# Fitting a minibinder to ferrous iron transport protein A

A surface that mixes nonpolar side chains, charges and exposed backbone poses a problem of chemical balance. A binder gains by burying nonpolar groups, but pays for any polar group it takes out of water without supplying a partner. This site on bacterial ferrous iron transport protein A presents all of these, spread over helix, strand and loop.

Target sequence: MQLGDMKMGTLGRIVRIQPGETLYRHRLISMGLLPGTEFIVSHIAPLGDPVEITVRGFSLSLRKGEASILTVEQVSA

Starting minibinder, 75 residues: HRSASEIMREVMSLAEAAGSEMALEFARLFARYLEREESSERIKREIARNFLKVIRAILAAGGGRPHFTIADLDQ

Modelled complex:
């Protein structure tokens, strides 16, 4: 699923990052957004964009285009 | 002119000195992934340098949470 499909307060995990040259791939990797990284959707703006996630001691706001290169899954309790 | 490996060694050293198990684990996982990344050394240095910025901000926050956007890494 995509990050934009998740609901606020949900725990997720990154499954894969879109391969190849993208504007955002290297920057997301440098933030530690790697396959297996868990995150919480901490805020969703009123229009659904941007989405804020909280990861390992920092928060990151992602625009829809930036988030689209992440394939994620919801982590069940 | 530091290599990606030298930058990651600094990251490990900072996390260890701060006594942050979270930051150290984060850095170890990142280093393994970066080693397998199929990008040029120039790109790997850029990735590692930005990761160092993230780690420094986390450690400086002292339990708080720094906030980032993708644009924050354009420097």
């Amino acid at each position: 699923m995509q990050l934009g499909d998740m609901k606020m307060g949900t725990l997720g995990r990154i499954v894969r990052i879109q391969p190849g040259e993208t504007l955002y791939r290297h920057r997301l990797i440098s933030m530690g957004l790697l396959p297996g990284t868990e995150f919480i959707v901490s805020h969703i703006a009123p229009l659904g964009d941007p989405v804020e996630i909280t990861v390992r001691g920092f928060s990151l706001s992602l625009r829809k285009g930036e988030a689209s290169i992440l394939t994620v899954e919801q982590v069940s309790a | 002119h530091r290599s990606a490996s030298e930058i990651m060694r600094e990251v490990m050293s900072l996390a260890e000195a701060a006594g942050s198990e979270m930051a150290l684990e984060f850095a170890r996982l990142f280093a393994r992934y970066l080693e397998r990344e199929e990008s040029s050394e120039r790109i790997k240095r850029e990735i590692a340098r930005n990761f160092l910025k993230v780690i420094r901000a986390i450690l400086a926050a002292g339990g708080g949470r720094p906030h980032f956007t993708i644009a924050d890494l354009d420097q």

All structures and outcomes here are computational predictions, untested by experiment. Each candidate makes one change to the incumbent, the best design so far, and is compared with it.

## The loop along the target's strand

The first candidate, P66V, leaves predicted binding about the same. Like proline, valine at this binder loop position rests on target Phe58 and makes a backbone hydrogen bond with target Ser59. The binder's neighboring Arg65 and His67 lose some packing at no evident cost, and the starting design remains the incumbent.

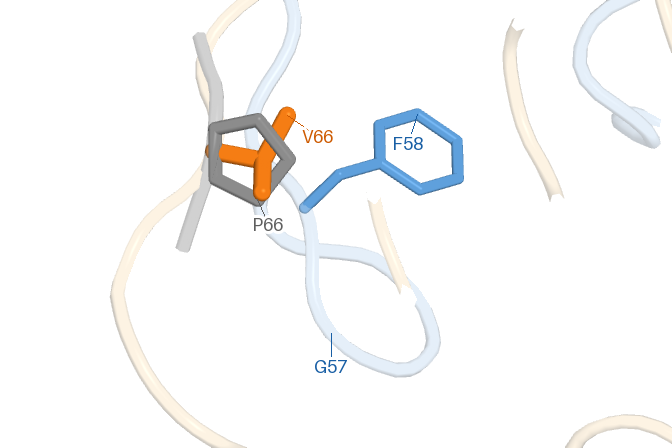
P66V beside target Gly57 and Phe58, with the old side chain in gray, the new one in orange and target residues in blue. Throughout, dashed lines are the polar contacts of just the one model drawn; only those that persist from model to model count as bonds in the text.

With F68Q, predicted binding is weaker. Binder Phe68 lies against target Met31 and Phe58 while its backbone pairs with target Ser59 and Ser61. The glutamine candidate cannot be placed reliably on the target, so its contacts are unknown, but a polar amide probably suits this nonpolar patch poorly.

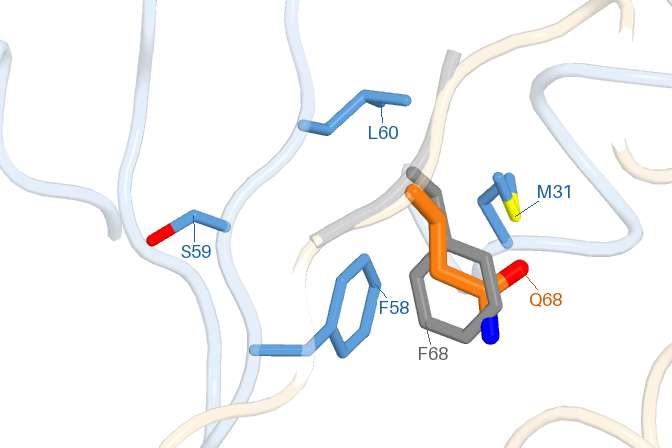
F68Q with target Met31, Phe58, Ser59 and Leu60.

R65I makes little difference to predicted binding. In the binder's loop, arginine touches target Thr54 and Gly57, whereas isoleucine touches Gly57 and Phe58. The arginine forms no salt bridge with the target, which may be why its charge is dispensable.

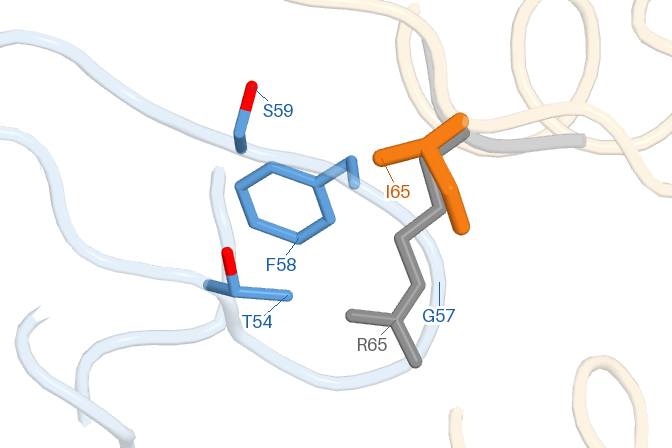
R65I near target Thr54, Gly57, Phe58 and Ser59.

## The faces of helices 2 and 3

The F30M candidate is predicted to bind about as tightly as the incumbent. From binder helix 2, Phe30 covers target Ile29, Ser30 and Gly32. Methionine keeps Ile29 and Ser30, although both it and binder Phe26 lose touch with Gly32. A flexible nonpolar chain appears to be an adequate substitute for the ring.

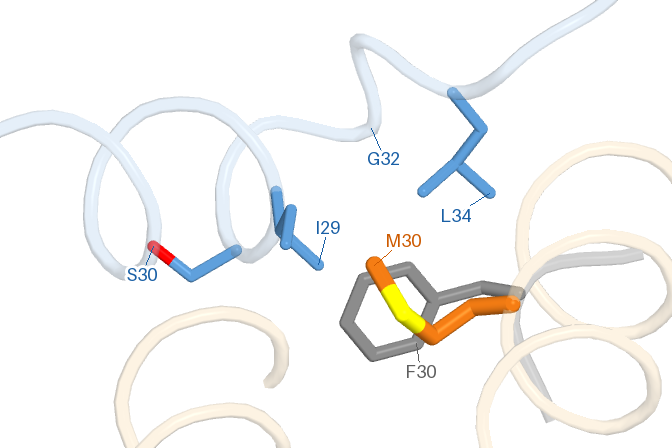
F30M with target Ile29, Ser30, Gly32 and Leu34.

E25D also has no appreciable effect on predicted binding. Glu25, on binder helix 2, only grazes target Arg56, and the shorter aspartate makes no lasting contact. There seems to be little here to lose.

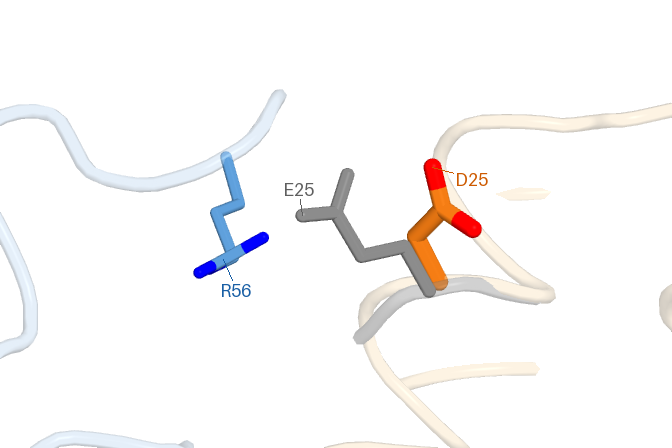
E25D and target Arg56.

For I47L, predicted binding holds level. Ile47 of binder helix 3 leans on target His26. Leucine does too, adding packing with target Ile29 and a backbone hydrogen bond to Ser30, while binder Tyr33 gains a hydrogen bond to target Arg25. These additions bring no clear advantage, so isoleucine stays.

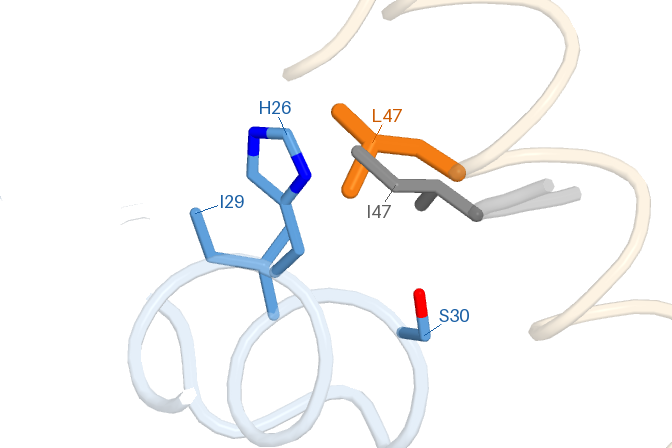
I47L beside target His26, Ile29 and Ser30.

Y33F leaves predicted binding essentially unchanged. Either ring, projecting from binder helix 2, sits against target Ile29, Leu34 and Pro35. This suggests that the ring does the work and the hydroxyl contributes little.

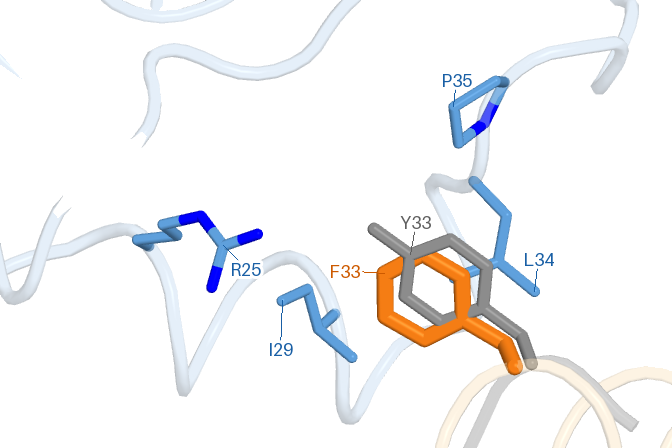
Y33F with target Arg25, Ile29, Leu34 and Pro35.

The I43N candidate roughly matches the incumbent in predicted binding. Asparagine on binder helix 3 keeps isoleucine's contact with target His26 and adds a hydrogen bond to target Glu21. Elsewhere, binder His67 gains target Leu60 and binder Ile58 loses target Phe58. The new bond may merely replace bonds to water. The starting design is still the incumbent.

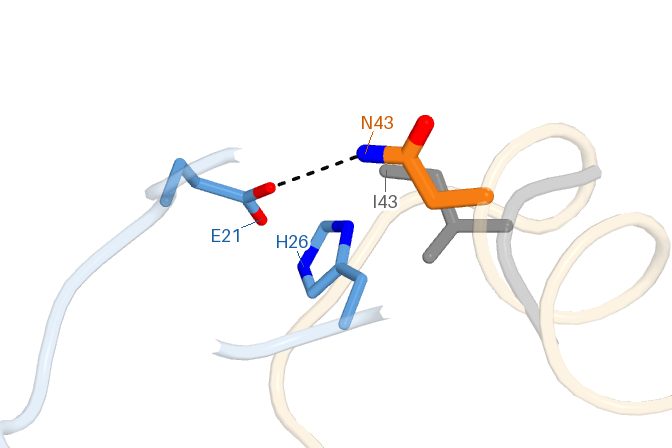
I43N near target Glu21 and His26.

## Around the target's Met31 and Gly32

With F68L, predicted binding is stronger, and this candidate becomes the incumbent. Leucine preserves the binder loop's packing on target Met31 and Phe58 and its backbone pairing with Ser59 and Ser61. Next door, binder His67 trades its hydrogen bond to target Ser59 for packing and stops packing against Ser61. The contacts do not explain the gain. Taken with the glutamine result, it suggests a nonpolar site where leucine fits more comfortably than a ring.

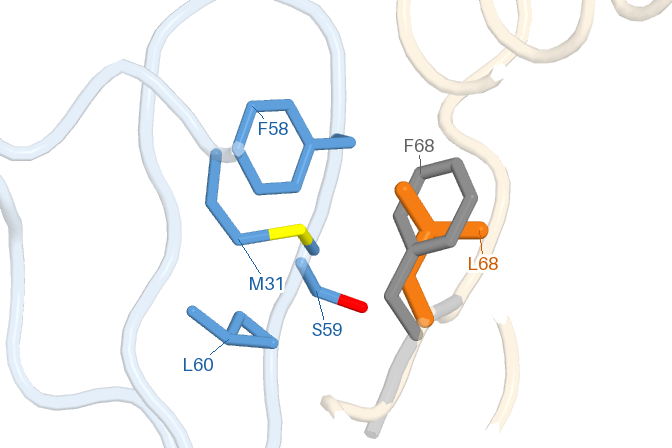
F68L with target Met31, Phe58, Ser59 and Leu60.

F30L produces no clear shift in predicted binding and is not kept. In this incumbent, binder Phe30 spans target Ile29, Ser30, Gly32 and Leu34, but leucine reaches only Leu34. Binder Phe26 also loses target Gly32 and Phe58. Binder Ile47 picks up target Ile29 and Ser30, which may compensate.

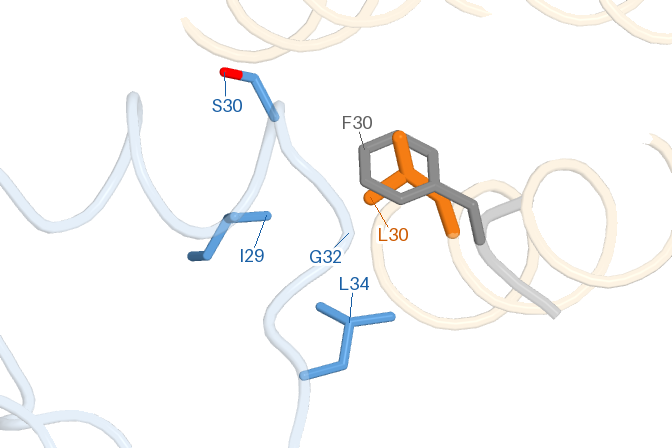
F30L beside target Ile29, Ser30, Gly32 and Leu34.

Predicted binding is much the same with R65V. Binder Arg65, now touching target Thr54, Gly57 and Phe58, gives way to a valine against Phe58 and Ser59. As with isoleucine, a branched nonpolar side chain seems to serve equally well, and arginine is retained.

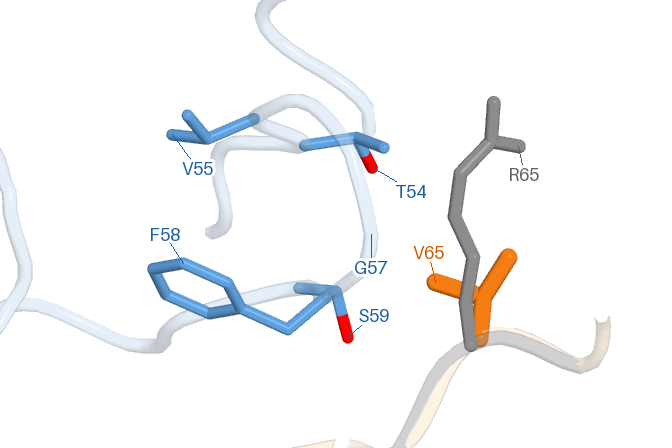
R65V near target Thr54, Gly57, Phe58 and Ser59.

## Along the target's helix

The I70L candidate is predicted to bind more tightly and takes over as incumbent. Ile70, on binder helix 4, meets target Arg27, Leu28 and Glu66. Leucine keeps these and also reaches target Tyr24 and Met31. The two side chains are isomers, so shape is the likely cause: branching farther from the backbone may let leucine settle more fully into the pocket.

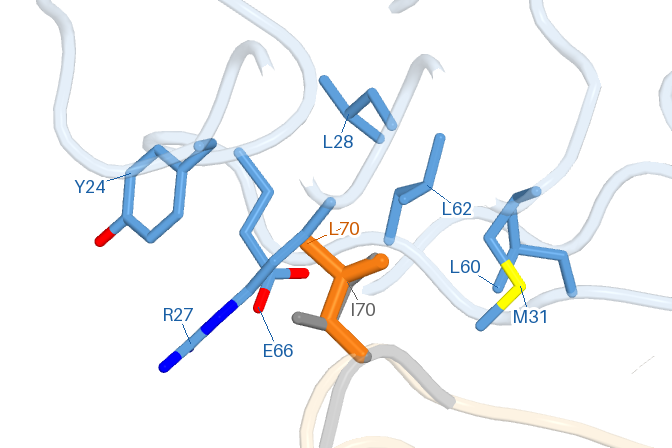
I70L among target Tyr24, Arg27, Leu28, Met31 and Glu66.

E37L makes predicted binding stronger and is carried forward. Glu37, in the loop after binder helix 2, forms a salt bridge with target Arg25, which leucine only brushes. However, binder Tyr33 gains packing on target Pro35, and binder Ile47 on target Ile29. An exposed salt bridge is often worth little because water solvates the separate charges well, so better packing nearby may outweigh its loss.

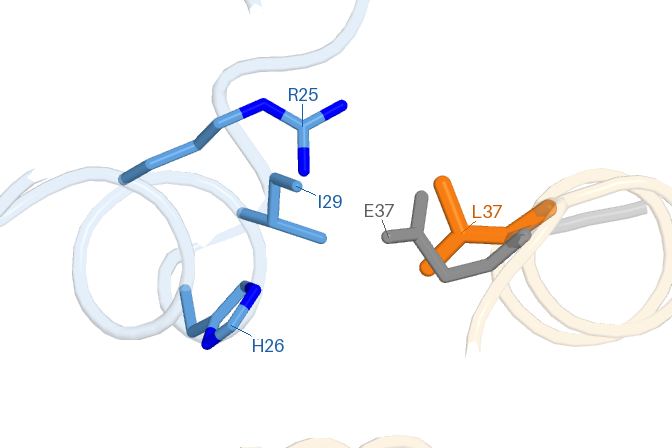
E37L beside target Arg25, His26 and Ile29.

With F30Q, predicted binding is far weaker. Binder Phe30 covers target Ile29, Ser30, Gly32 and Leu34, and the glutamine candidate has no dependable bound structure. Since methionine and leucine are tolerated in earlier incumbents, polarity is a likelier cause than loss of the ring.

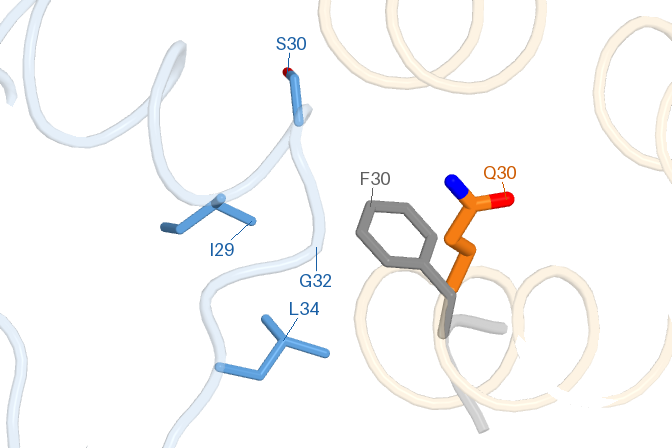
F30Q with target Ile29, Ser30, Gly32 and Leu34.

## Between the target's helix and strand

The F26Y candidate is predicted to bind far more weakly. Phe26, on binder helix 2, nestles among target Gly32, Arg56 and Phe58. The candidate's placement is uncertain, so any explanation is tentative, but the added hydroxyl may find neither room nor a partner. The same group that is optional at binder position 33 appears costly here.

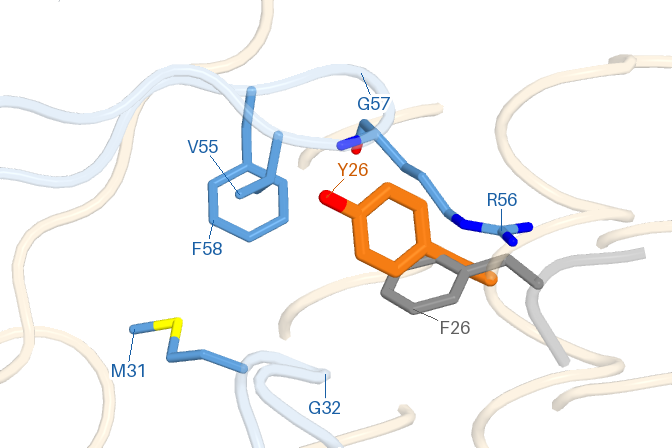
F26Y laid onto the earlier design's pose, with target Met31, Gly32, Arg56 and Phe58.

L70F makes predicted binding much weaker. On binder helix 4, the ring keeps leucine's contacts with target Arg27, Leu28, Met31 and Glu66, loses Tyr24, and reaches Leu60 and Leu62. Distant contacts shift too: binder Phe26 loses target Arg56 and binder Phe30 loses target Leu34, while binder Met22 and Ile58 gain target Gly57. The ring may overfill the pocket and nudge the whole binder out of position.

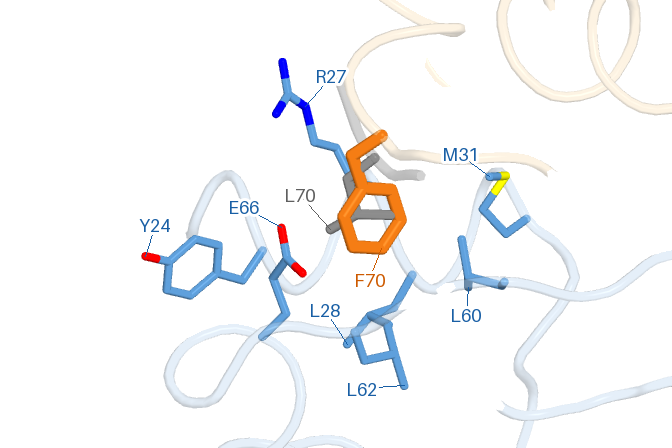
L70F among target Tyr24, Arg27, Leu28, Met31, Leu60, Leu62 and Glu66.

For V54M, predicted binding is also far weaker. Valine and methionine on binder helix 3 each contact target Met31 and Phe58, so the contacts offer no explanation. One possibility is that the longer chain crowds a space that valine already fills.

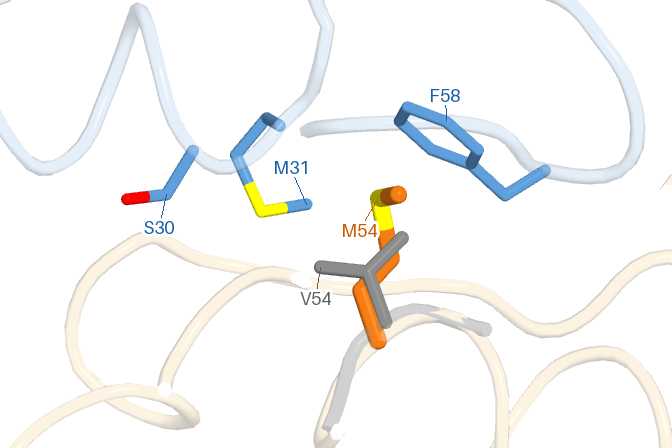
V54M with target Ser30, Met31 and Phe58.

## Helix 2 and the target's loops

The L29E candidate is predicted to bind more tightly and becomes the incumbent. Leu29, on binder helix 2, scarcely reaches target Arg56, whereas glutamate forms a salt bridge with it. Binder Met22 and Phe26 also lie against this arginine and may steady or partly shield it. That could explain why a charge pair helps here although the one with target Arg25 is expendable.

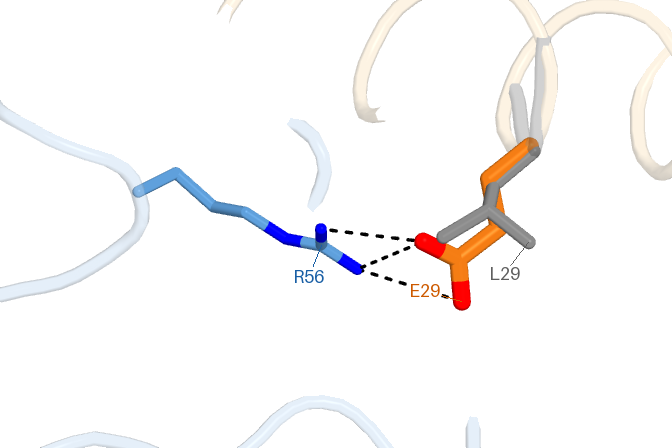
L29E and target Arg56.

F30Q, made in this new incumbent, again leaves predicted binding far weaker. Binder Phe30 still lies across target Ile29, Ser30, Gly32 and Leu34, and glutamine again yields no trustworthy arrangement of the complex. The neighboring salt bridge apparently cannot offset a polar residue on this patch.

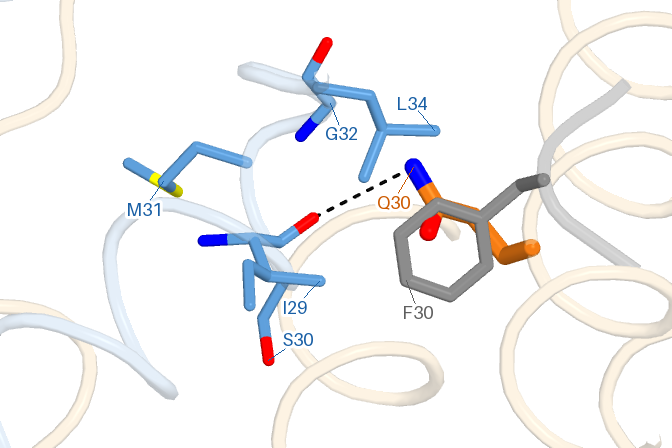
F30Q with target Ile29, Ser30, Met31, Gly32 and Leu34.

## The whole interface

The best design of the series is L29E+E37L+F68L+I70L. It is predicted to bind far more tightly than the start, and its interface is modelled with confidence.

Final sequence: HRSASEIMREVMSLAEAAGSEMALEFAREFARYLERLESSERIKREIARNFLKVIRAILAAGGGRPHLTLADLDQ

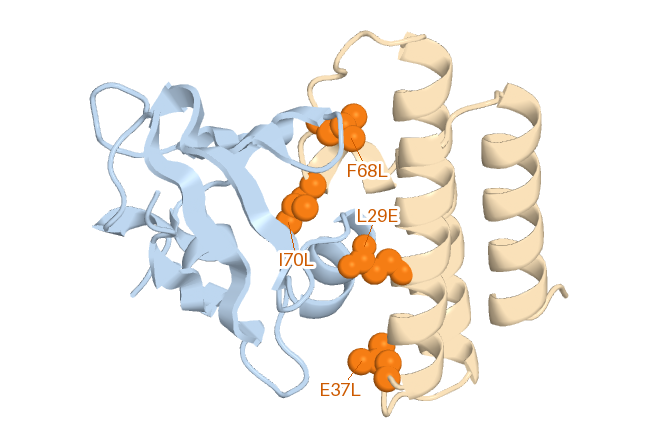
The final complex, with the target in pale blue, the binder in pale orange and side chains that differ from the start as orange spheres.

The predictions favor a closely fitted nonpolar core over the target's Ile29, Met31, Gly32 and Phe58 and the pocket beside its Leu28. Binder positions 26, 30, 54, 68 and 70 appear to carry this core. The favored choices are phenylalanine at 26, a sizable nonpolar residue at 30, valine at 54, and leucine at both 68 and 70. Alongside it, the backbone of binder residues 66 and 68 pairs with the target's strand at Ser59 and Ser61.

At the rim, the predictions favor glutamate at binder position 29, facing target Arg56, and leucine at 37, which rests on target Ile29 in the final design. Binder Asp74 keeps a salt bridge with target Arg27, though no candidate tests its value. Binder positions 25, 33, 43, 47, 65 and 66 tolerate the alternatives tried. The changes to avoid, by these predictions, are a polar side chain such as glutamine at 30 or 68, an added hydroxyl at 26, and extra bulk at 54 or 70.